Interviewer: The site mixes oily and aromatic side chains with acids and bases, so a binder must cover nonpolar surface without stranding charges away from water. It belongs to a DUF4258 domain-containing protein from Candidatus Curtissbacteria, and the binder is a nanobody.

Target sequence: MKIVFTKHASKKFSDFKDFGIIITQLQVKNVVLKSKYNLSDNGNKISASSFNENHNLRVVYKEEKGDIIIITFYIYKKGRYGEY

Starting nanobody: EVQLVESGGRLVRTGGSLRLSCAASGYTSDDDLYGWFRQAPGKEREVVAAISESLGTTWYADSVKGRFTISRDNAKNTVYLQMNSLKPEDTAVYYCARRDYLSGSFKDPEEYDYWGQGTQVTVSS

Computed backbone of the complex, before any changes:
Amino acid sequence: MKIVFTKHASKKFSDFKDFGIIITQLQVKNVVLKSKYNLSDNGNKISASSFNENHNLRVVYKEEKGDIIIITFYIYKKGRYGEY
Amino acid sequence: EVQLVESGGRLVRTGGSLRLSCAASGYTSDDDLYGWFRQAPGKEREVVAAISESLGTTWYADSVKGRFTISRDNAKNTVYLQMNSLKPEDTAVYYCARRDYLSGSFKDPEEYDYWGQGTQVTVSS
């Protein structure tokens, strides 16, 4: 099983860094590996876990042929999506 | 739905100052991402500055760093762009844009959900 980042997802690490926010590949992978998921409207999987005291890290991904494809990720203030 | 209305664009001389406003109506929150973009004739729309109040961060393009300041007044649901030391190359239509949640992809216009109609800034020699 491999975890693969799309071009869009890969670019977000540097974009976040430019905005003053450090997110690592390990943090994103751990959200996927250690959290339960919900399905989005288009059938993708969405998992989230705590990023800091006030924010969560949310990851959108899909599974293809036993691999995990990270489509995108972002942070948001806790409570915005109910529990996540 | 959120609506954004820019104002304040006008003709100014090189070296002048101008403040743009972006009034937001509808639901807003302190974890929203706002950006100012500009588009000169024949050029692609480019990000100039961005702000997230909930993260306490701002960002500026190198071409405007030290001259422009983005700020947000949550009580008025308004985002400002203070432009100092204006140059002819700052001539453009300026747009404010908003995303409903925080995203690191703040430089990409396609990542923003709402856009204003734009306000023209013209800097004369």
């Amino acid at each position: 099983m491999k975890i693969v980042f799309t071009k869009h997802a890969s670019k977000k690490f540097s974009d976040f860094k430019d905005f003053g926010i450090i997110i690592t590949q390990l943090q994103v992978k751990n959200v996927v590996l250690k959290s339960k998921y919900n399905l989005s409207d288009n059938g993708n999987k969405i998992s989230a876990s705590s990023f800091n005291e006030n924010h969560n890290l949310r990851v959108v991904y899909k599974e293809e042929k036993g691999d995990i494809i990270i489509i995108t990720f972002y942070i948001y203030k806790k409570g915005r999506y109910g529990e996540y | 739905e959120v609506q954004l209305v820019e104002s304040g664009g006008r003709l100014v001389r090189t070296g002048g100052s101008l403040r743009l406003s972006c009034a937001a109506s509808g639901y807003t929150s302190d974890d929203d991402l706002y950006g100012w973009f500009r588009q000169a004739p024949g050029k692609e729309r480019e990000v100039v500055a961005a702000i997230s109040e909930s993260l306490g961060t701002t960002w500026y393009a190198d071409s405007v760093k030290g001259r422009f300041t983005i700020s947000r007044d949550n009580a008025k649901n308004t985002v400002y762009l203070q432009m100092n030391s204006l140059k002819p190359e700052d001539t453009a239509v300026y747009y404010c844009a908003r995303r409903d949640y925080l995203s690191g992809s703040f430089k990409d216009p396609e990542e923003y959900d709402y856009w204003g109609q734009g306000t023209q800034v013209t800097v004369s020699s």

How do they meet?

Designer: Every structure and binding effect here comes from computation rather than measurement. Numbering runs sequentially along each chain, not by an antibody scheme.

The target's Phe19 is surrounded by all three binding loops: Leu33 from CDR1, Ala50, Ser52, Thr57 and Trp59 from CDR2, and Phe106 from CDR3. Binder Leu55 lies against target Ile21 and His55, and binder Tyr101 against target Tyr74. Salt bridges join binder Asp31 to target Arg80, and binder Lys107 to target Asp18. Each design edits the best nanobody so far, the incumbent.

Interviewer: What do Ser52Val, Leu55Tyr and Tyr101Trp do together?

Designer: Predicted affinity is lower. The original residues touch target Phe19, Ile21, His55 and Tyr74, while the variant has no reliable placement. Each replacement is larger, so crowding is plausible, but no single edit can be blamed.

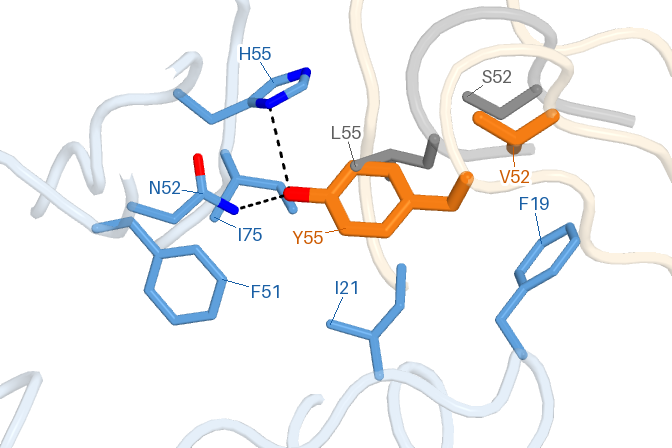
Leu55Tyr and Ser52Val near target Phe19, Ile21 and His55, with old side chains gray, new ones orange and target residues blue. Throughout, dashed lines are the polar contacts of just the one model drawn; the text counts only contacts that most of the models share.

Interviewer: And Thr57Val?

Designer: Predicted binding is essentially unchanged, so the incumbent stays. Valine swaps a hydroxyl for a methyl and still rests on target Phe19, suggesting that the hydroxyl is dispensable. Binder Ser29 loses its hydrogen bond to target Arg80 with no evident net cost.

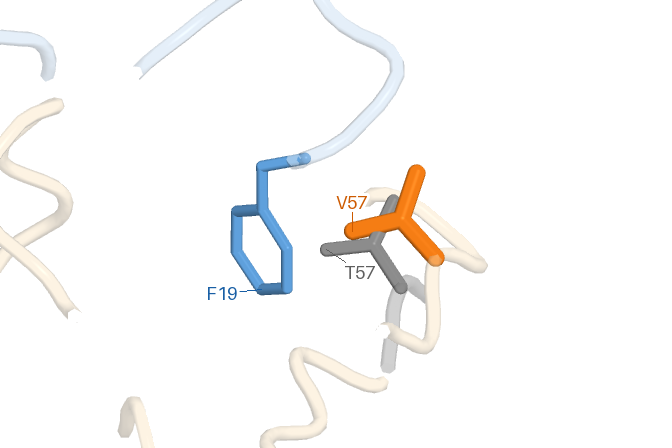
Thr57Val beside target Phe19.

Interviewer: What about Thr57Lys?

Designer: Predicted affinity is about the same, and threonine remains. Lysine also leans on target Phe19, presumably through its hydrocarbon stem, with the charged tip left in water.

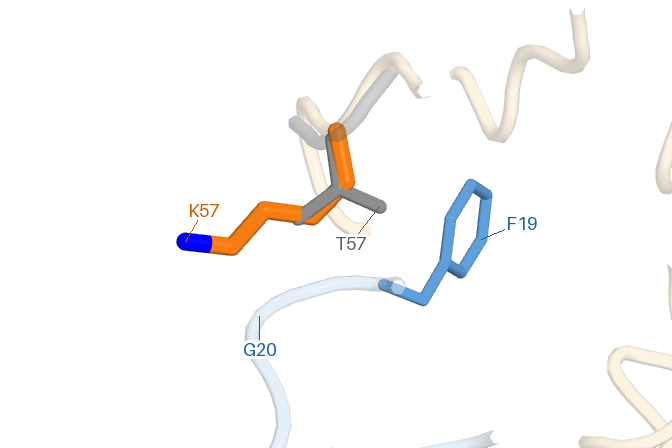
Thr57Lys with target Phe19 and Gly20.

Interviewer: How do Ser105Glu and Lys107Arg fare?

Designer: Predicted binding is improved, and this design becomes the incumbent. Arginine keeps the salt bridge to target Asp18 and adds packing against it, which its broad, flat guanidinium group may favor. Glutamate, like the serine before it, only grazes target His8, Lys12 and Asp15. Binder Ser29 and Asp31 lose their bonds to target Arg80. The contacts point toward arginine, but neither edit is tested alone.

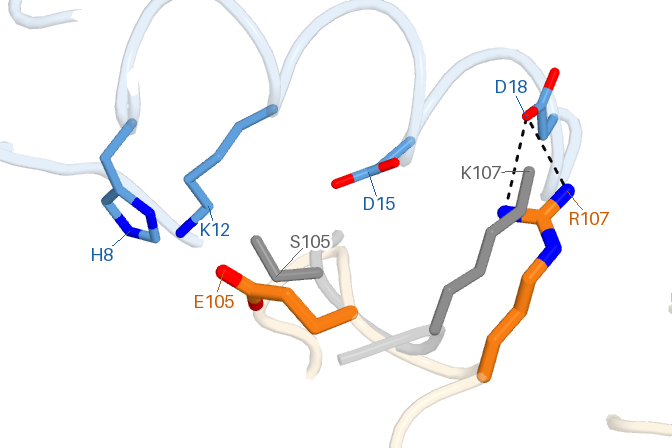
Ser105Glu and Lys107Arg alongside target His8, Lys12, Asp15 and Asp18.

Interviewer: What happens with Leu55Thr?

Designer: Predicted affinity is far lower. In the incumbent, leucine nestles against target Ile21, His55 and Ile75; with threonine, no dependable complex emerges. Since this edit stands alone, it suggests that the patch needs more nonpolar reach than a short, polar side chain supplies.

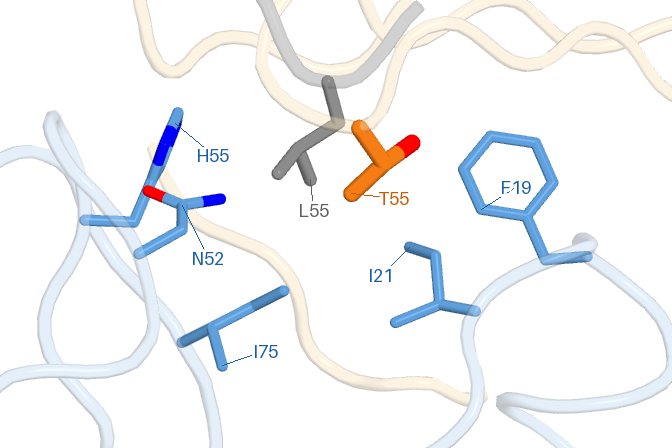
Leu55Thr laid onto the earlier design's pose, near target Ile21, His55 and Ile75.

Interviewer: And Gly104Arg with Glu105Gln?

Designer: Predicted binding is sharply reduced. Binder Gly104 brushes target Asp15 and Phe16, and Glu105 makes similarly light contact. The variant's position is uncertain. A glycine this near a helix may leave no room for a side chain, although the pair also shifts the loop's charge.

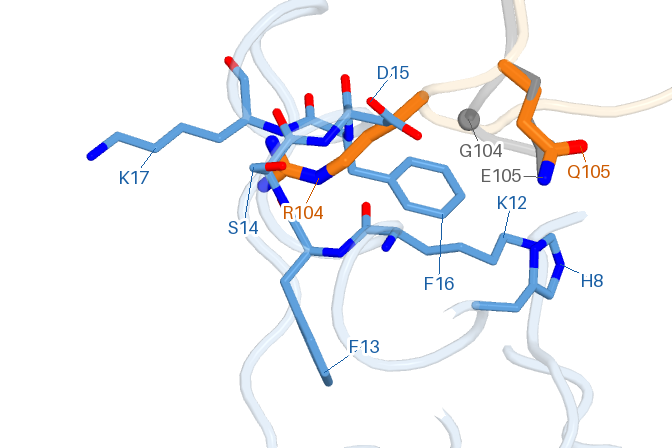
Gly104Arg and Glu105Gln overlaid on the earlier pose, by target His8, Lys12, Asp15 and Phe16.

Interviewer: What comes of Trp59Tyr, Leu102Ile and Gly104Ile?

Designer: They give much lower predicted affinity, with no trustworthy arrangement. In the incumbent, binder Trp59 covers target Phe19, while binder Leu102 touches target Ile75 and shares a backbone-to-backbone hydrogen bond with it. Isoleucine branches close to the backbone and might distort this loop at either position; the smaller ring at 59 could also matter.

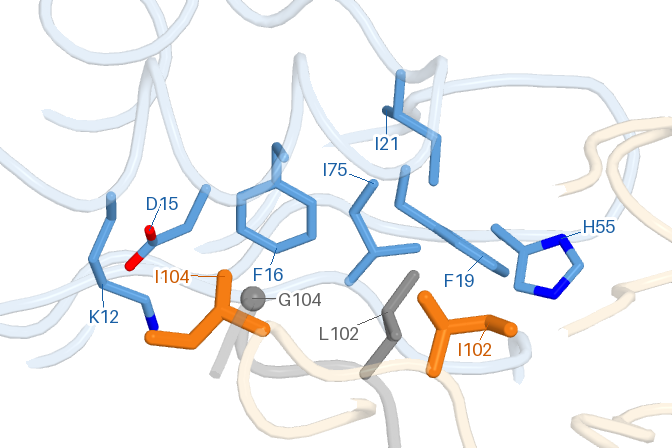
Leu102Ile and Gly104Ile near target Phe16, Phe19 and Ile75.

Interviewer: How about Ser103Arg and Glu105Gly?

Designer: Predicted binding is reduced. Binder Ser103 has a backbone hydrogen bond to target Lys12, and the variant is too uncertainly placed to tell whether it survives. Arginine could in principle keep that bond, so added positive charge or a looser loop may be responsible.

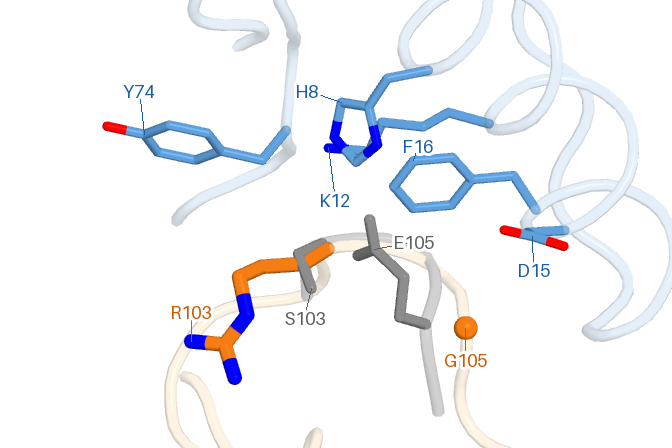
Ser103Arg and Glu105Gly with target His8, Lys12, Asp15 and Tyr74.

Interviewer: And Ser103Ile alone?

Designer: Predicted affinity hardly moves, so serine stays. In place of the bond to target Lys12, isoleucine contacts target Phe19 and Ile75 and pairs with the latter's backbone. Binder Trp59 and Leu102 gain contacts too. However, binder Asp31, Asp100 and Tyr101 lose interactions with target Lys77, Arg80 and Tyr74, respectively. The gains and losses seem to cancel.

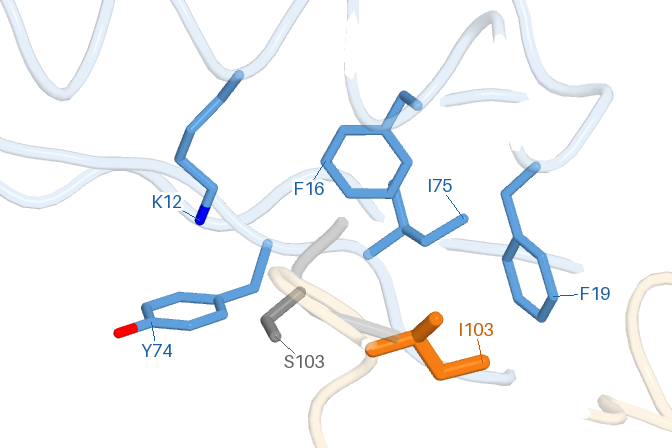
Ser103Ile among target Lys12, Phe19, Tyr74 and Ile75.

Interviewer: What do Asp31Asn, Ala50Phe and Leu55Tyr give?

Designer: Predicted binding is greatly reduced, and no clear pose forms. The incumbent's Asp31 lies against target Tyr76 and Lys77, hydrogen-bonding to the lysine's backbone, while its Ala50 touches target Phe19. Phenylalanine may overfill that space. Tyrosine again replaces binder Leu55 in a losing design, though never by itself.

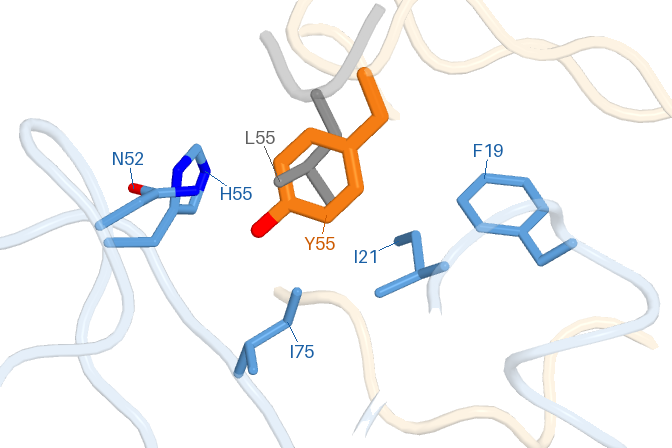
Leu55Tyr near target Ile21, His55 and Ile75.

Interviewer: Take Leu33Lys, Tyr101Arg and Phe106Tyr. What follows?

Designer: Predicted affinity is far lower. Binder Leu33 and Phe106 flank target Phe19, and binder Tyr101 meets target Tyr74 and Arg80. The new contacts cannot be read reliably, but the edits may put polar groups against a nonpolar ring and a positive charge beside the target's arginine.

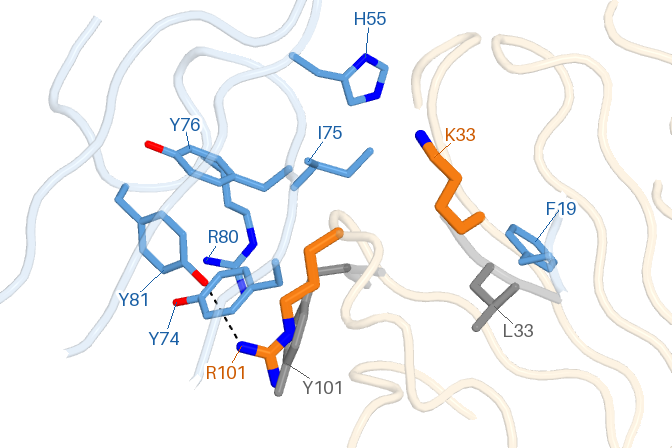
Tyr101Arg and Leu33Lys with target Phe19, Tyr74 and Arg80.

Interviewer: What about Ser29Asp, Asp32Ile and Thr57Ile?

Designer: Predicted affinity is much higher, making this the incumbent. Binder Asp32 has no consistent partner, whereas Ile32 reaches target His55, Ile75 and Tyr76. Binder Ile57 gives up threonine's hydrogen bond to the backbone of target Phe19, but keeps contact with Phe19 and Ile21 and extends to Gly20. Binder Asp29 only skims target Lys77.

The salt bridges also rearrange: binder Asp30 moves from target Lys77 to Arg80, and binder Asp31 trades its packing and hydrogen bond with Lys77 for a salt bridge. Extra buried nonpolar surface is a likely explanation, though the edits cannot be credited separately.

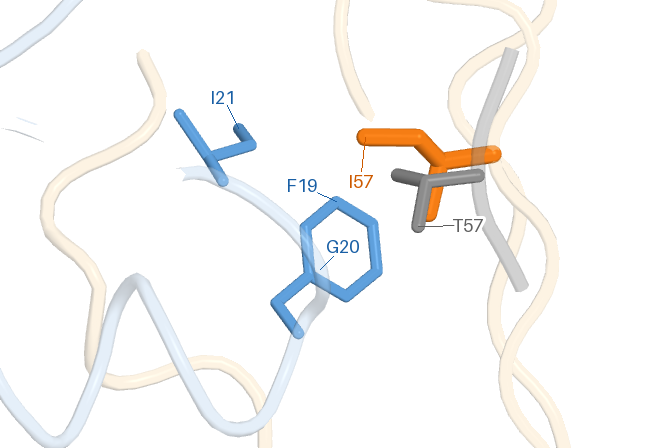
Thr57Ile beside target Phe19, Gly20 and Ile21.

Interviewer: How do Ile57Phe and Arg107His compare?

Designer: Predicted binding is strongly reduced, without a settled pose. A rigid ring may not fit where isoleucine lies along target Phe19, Gly20 and Ile21. Histidine, shorter than arginine and mostly neutral, is also a poor salt-bridge partner for target Asp18.

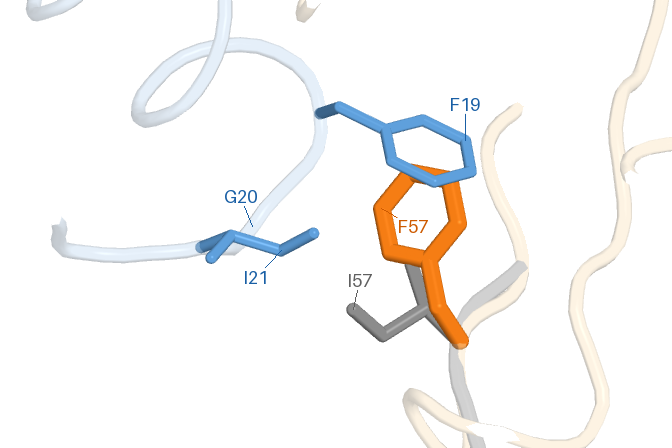
Ile57Phe placed on the earlier pose, with target Phe19, Gly20 and Ile21.

Interviewer: And Leu33Asn, Leu102Phe and Gly104Tyr?

Designer: This design has far lower predicted affinity and no convincing placement. Both binder leucines touch target Phe19 in the incumbent, and Leu102 also meets target Phe16 and bonds to the backbone of Ile75. Asparagine removes nonpolar surface, while the new rings may crowd CDR3 against the target.

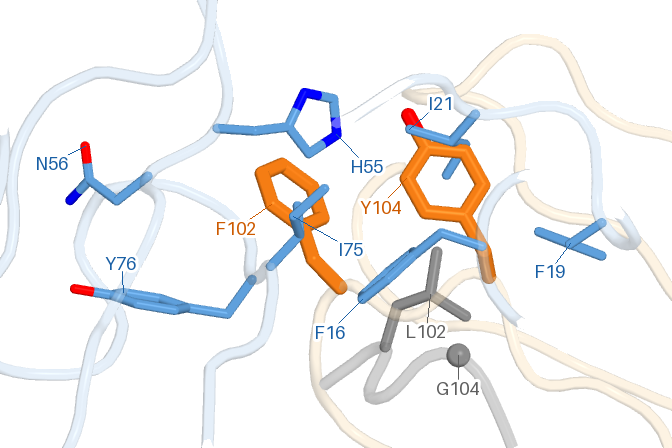
Leu102Phe and Gly104Tyr superimposed on the earlier pose, near target Phe16, Phe19 and Ile75.

Interviewer: What is the effect of Asp29Gln, Asp30Trp and Leu55Asn?

Designer: Predicted binding is much reduced. The edits remove acids near target Lys77 and Arg80, including the arginine's salt-bridge partner, and replace the leucine lying on target His55. The resulting geometry is unresolved. Given the earlier threonine result, a polar residue at binder position 55 might suffice to explain the loss.

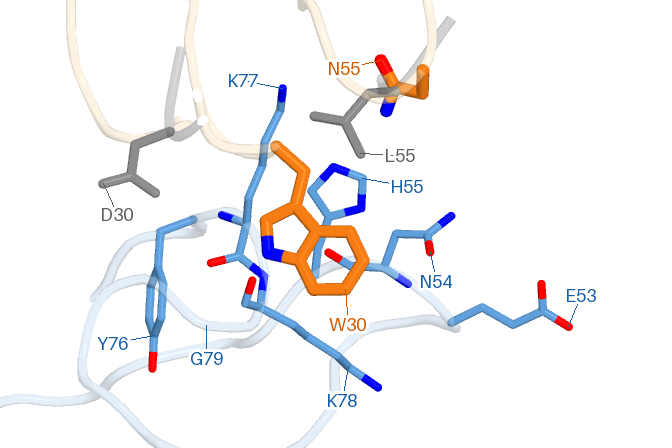
Asp30Trp and Leu55Asn laid over the earlier pose, by target His55, Tyr76 and Lys77.

Interviewer: What about Trp59Gly, Tyr101Asn and Phe106Ile?

Designer: Predicted affinity is lower by a wide margin, and the nanobody finds no reliable seat. Binder Trp59 and Phe106 help enclose target Phe19, and binder Tyr101 rests on target Tyr74. Removing these rings together probably strips away too much fitted surface.

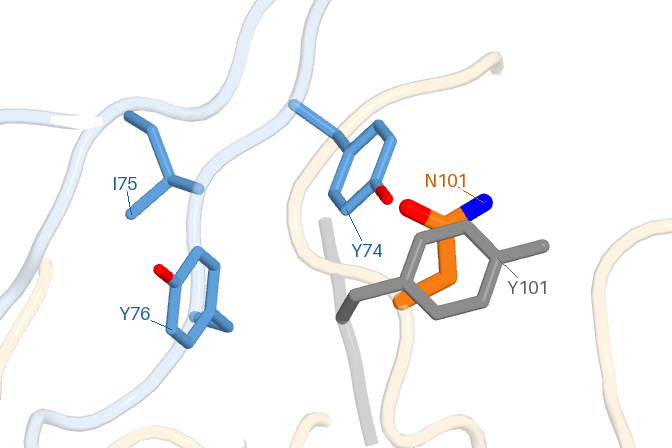
Tyr101Asn set onto the earlier pose, with target Tyr74, Ile75 and Tyr76.

Interviewer: And Arg99Ala?

Designer: Predicted binding is improved, and the edit is kept. Neither residue touches the target consistently, so direct contacts do not explain it. Elsewhere, binder Asp29 gains a backbone hydrogen bond to target Lys77, binder Tyr101 reaches target Tyr76, and binder Glu105 hydrogen-bonds to target His8. Binder Asp100 loses a salt bridge to target Arg80. Removing a bulky, charged side chain may let the loops settle differently.

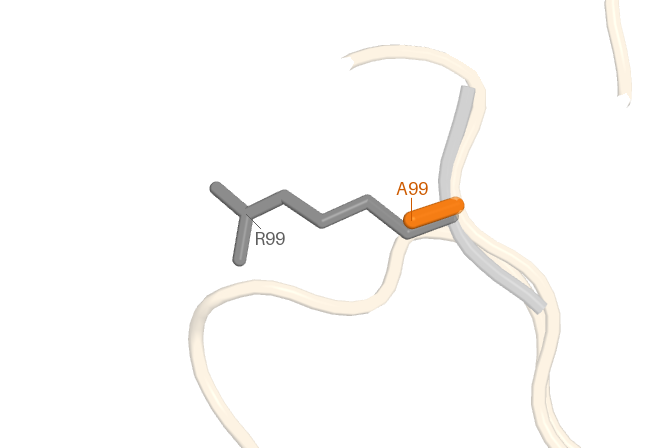
Arg99Ala, with no target residue close enough to be drawn.

Interviewer: Which design is best overall?

Designer: That last one, carrying Ser29Asp, Asp32Ile, Thr57Ile, Arg99Ala, Ser105Glu and Lys107Arg. Its predicted affinity is far higher than the starting nanobody's, and its interface is modelled with confidence.

Final sequence: EVQLVESGGRLVRTGGSLRLSCAASGYTDDDILYGWFRQAPGKEREVVAAISESLGITWYADSVKGRFTISRDNAKNTVYLQMNSLKPEDTAVYYCARADYLSGEFRDPEEYDYWGQGTQVTVSS

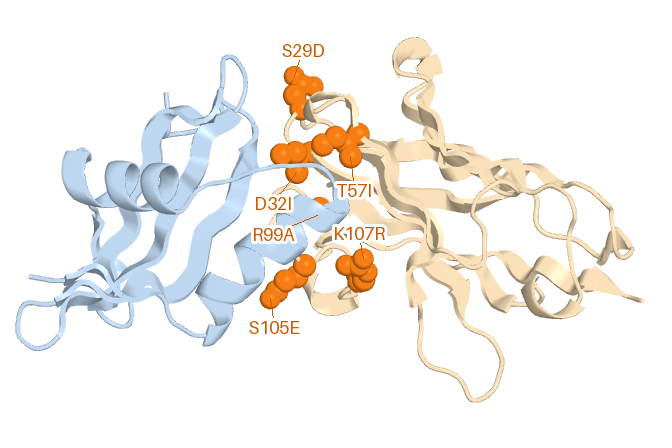
The whole final complex, with the target pale blue, the binder pale orange and side chains that differ from the start as orange spheres.

Interviewer: What does this target want from a binder?

Designer: The predictions favor a largely nonpolar enclosure for target Phe19, built from the binder's aliphatic Leu33, Ile57 and Leu102 and aromatic Trp59 and Phe106. Next to it, they favor binder Ile32 and Leu55 against target His55, and a ring at binder position 101 against target Tyr74 and Tyr76. The backbone of binder Leu102 pairs with target Ile75.

Around the edge, the favored charges are mostly complementary: binder Arg107 for target Asp18, and an acidic CDR1 near target Lys77. Binder Glu105 is a compromise, bonding to target His8 while sitting near the like-charged Asp15. Away from direct contact, alanine is preferred to arginine at binder position 99.

The clearest thing to avoid is a short polar residue at binder position 55. With less certainty, because those edits come in groups, the predictions also disfavor bulk at binder Gly104, polar groups or larger rings in the tight spaces around target Phe19, and loss of the binder's existing aromatic contacts.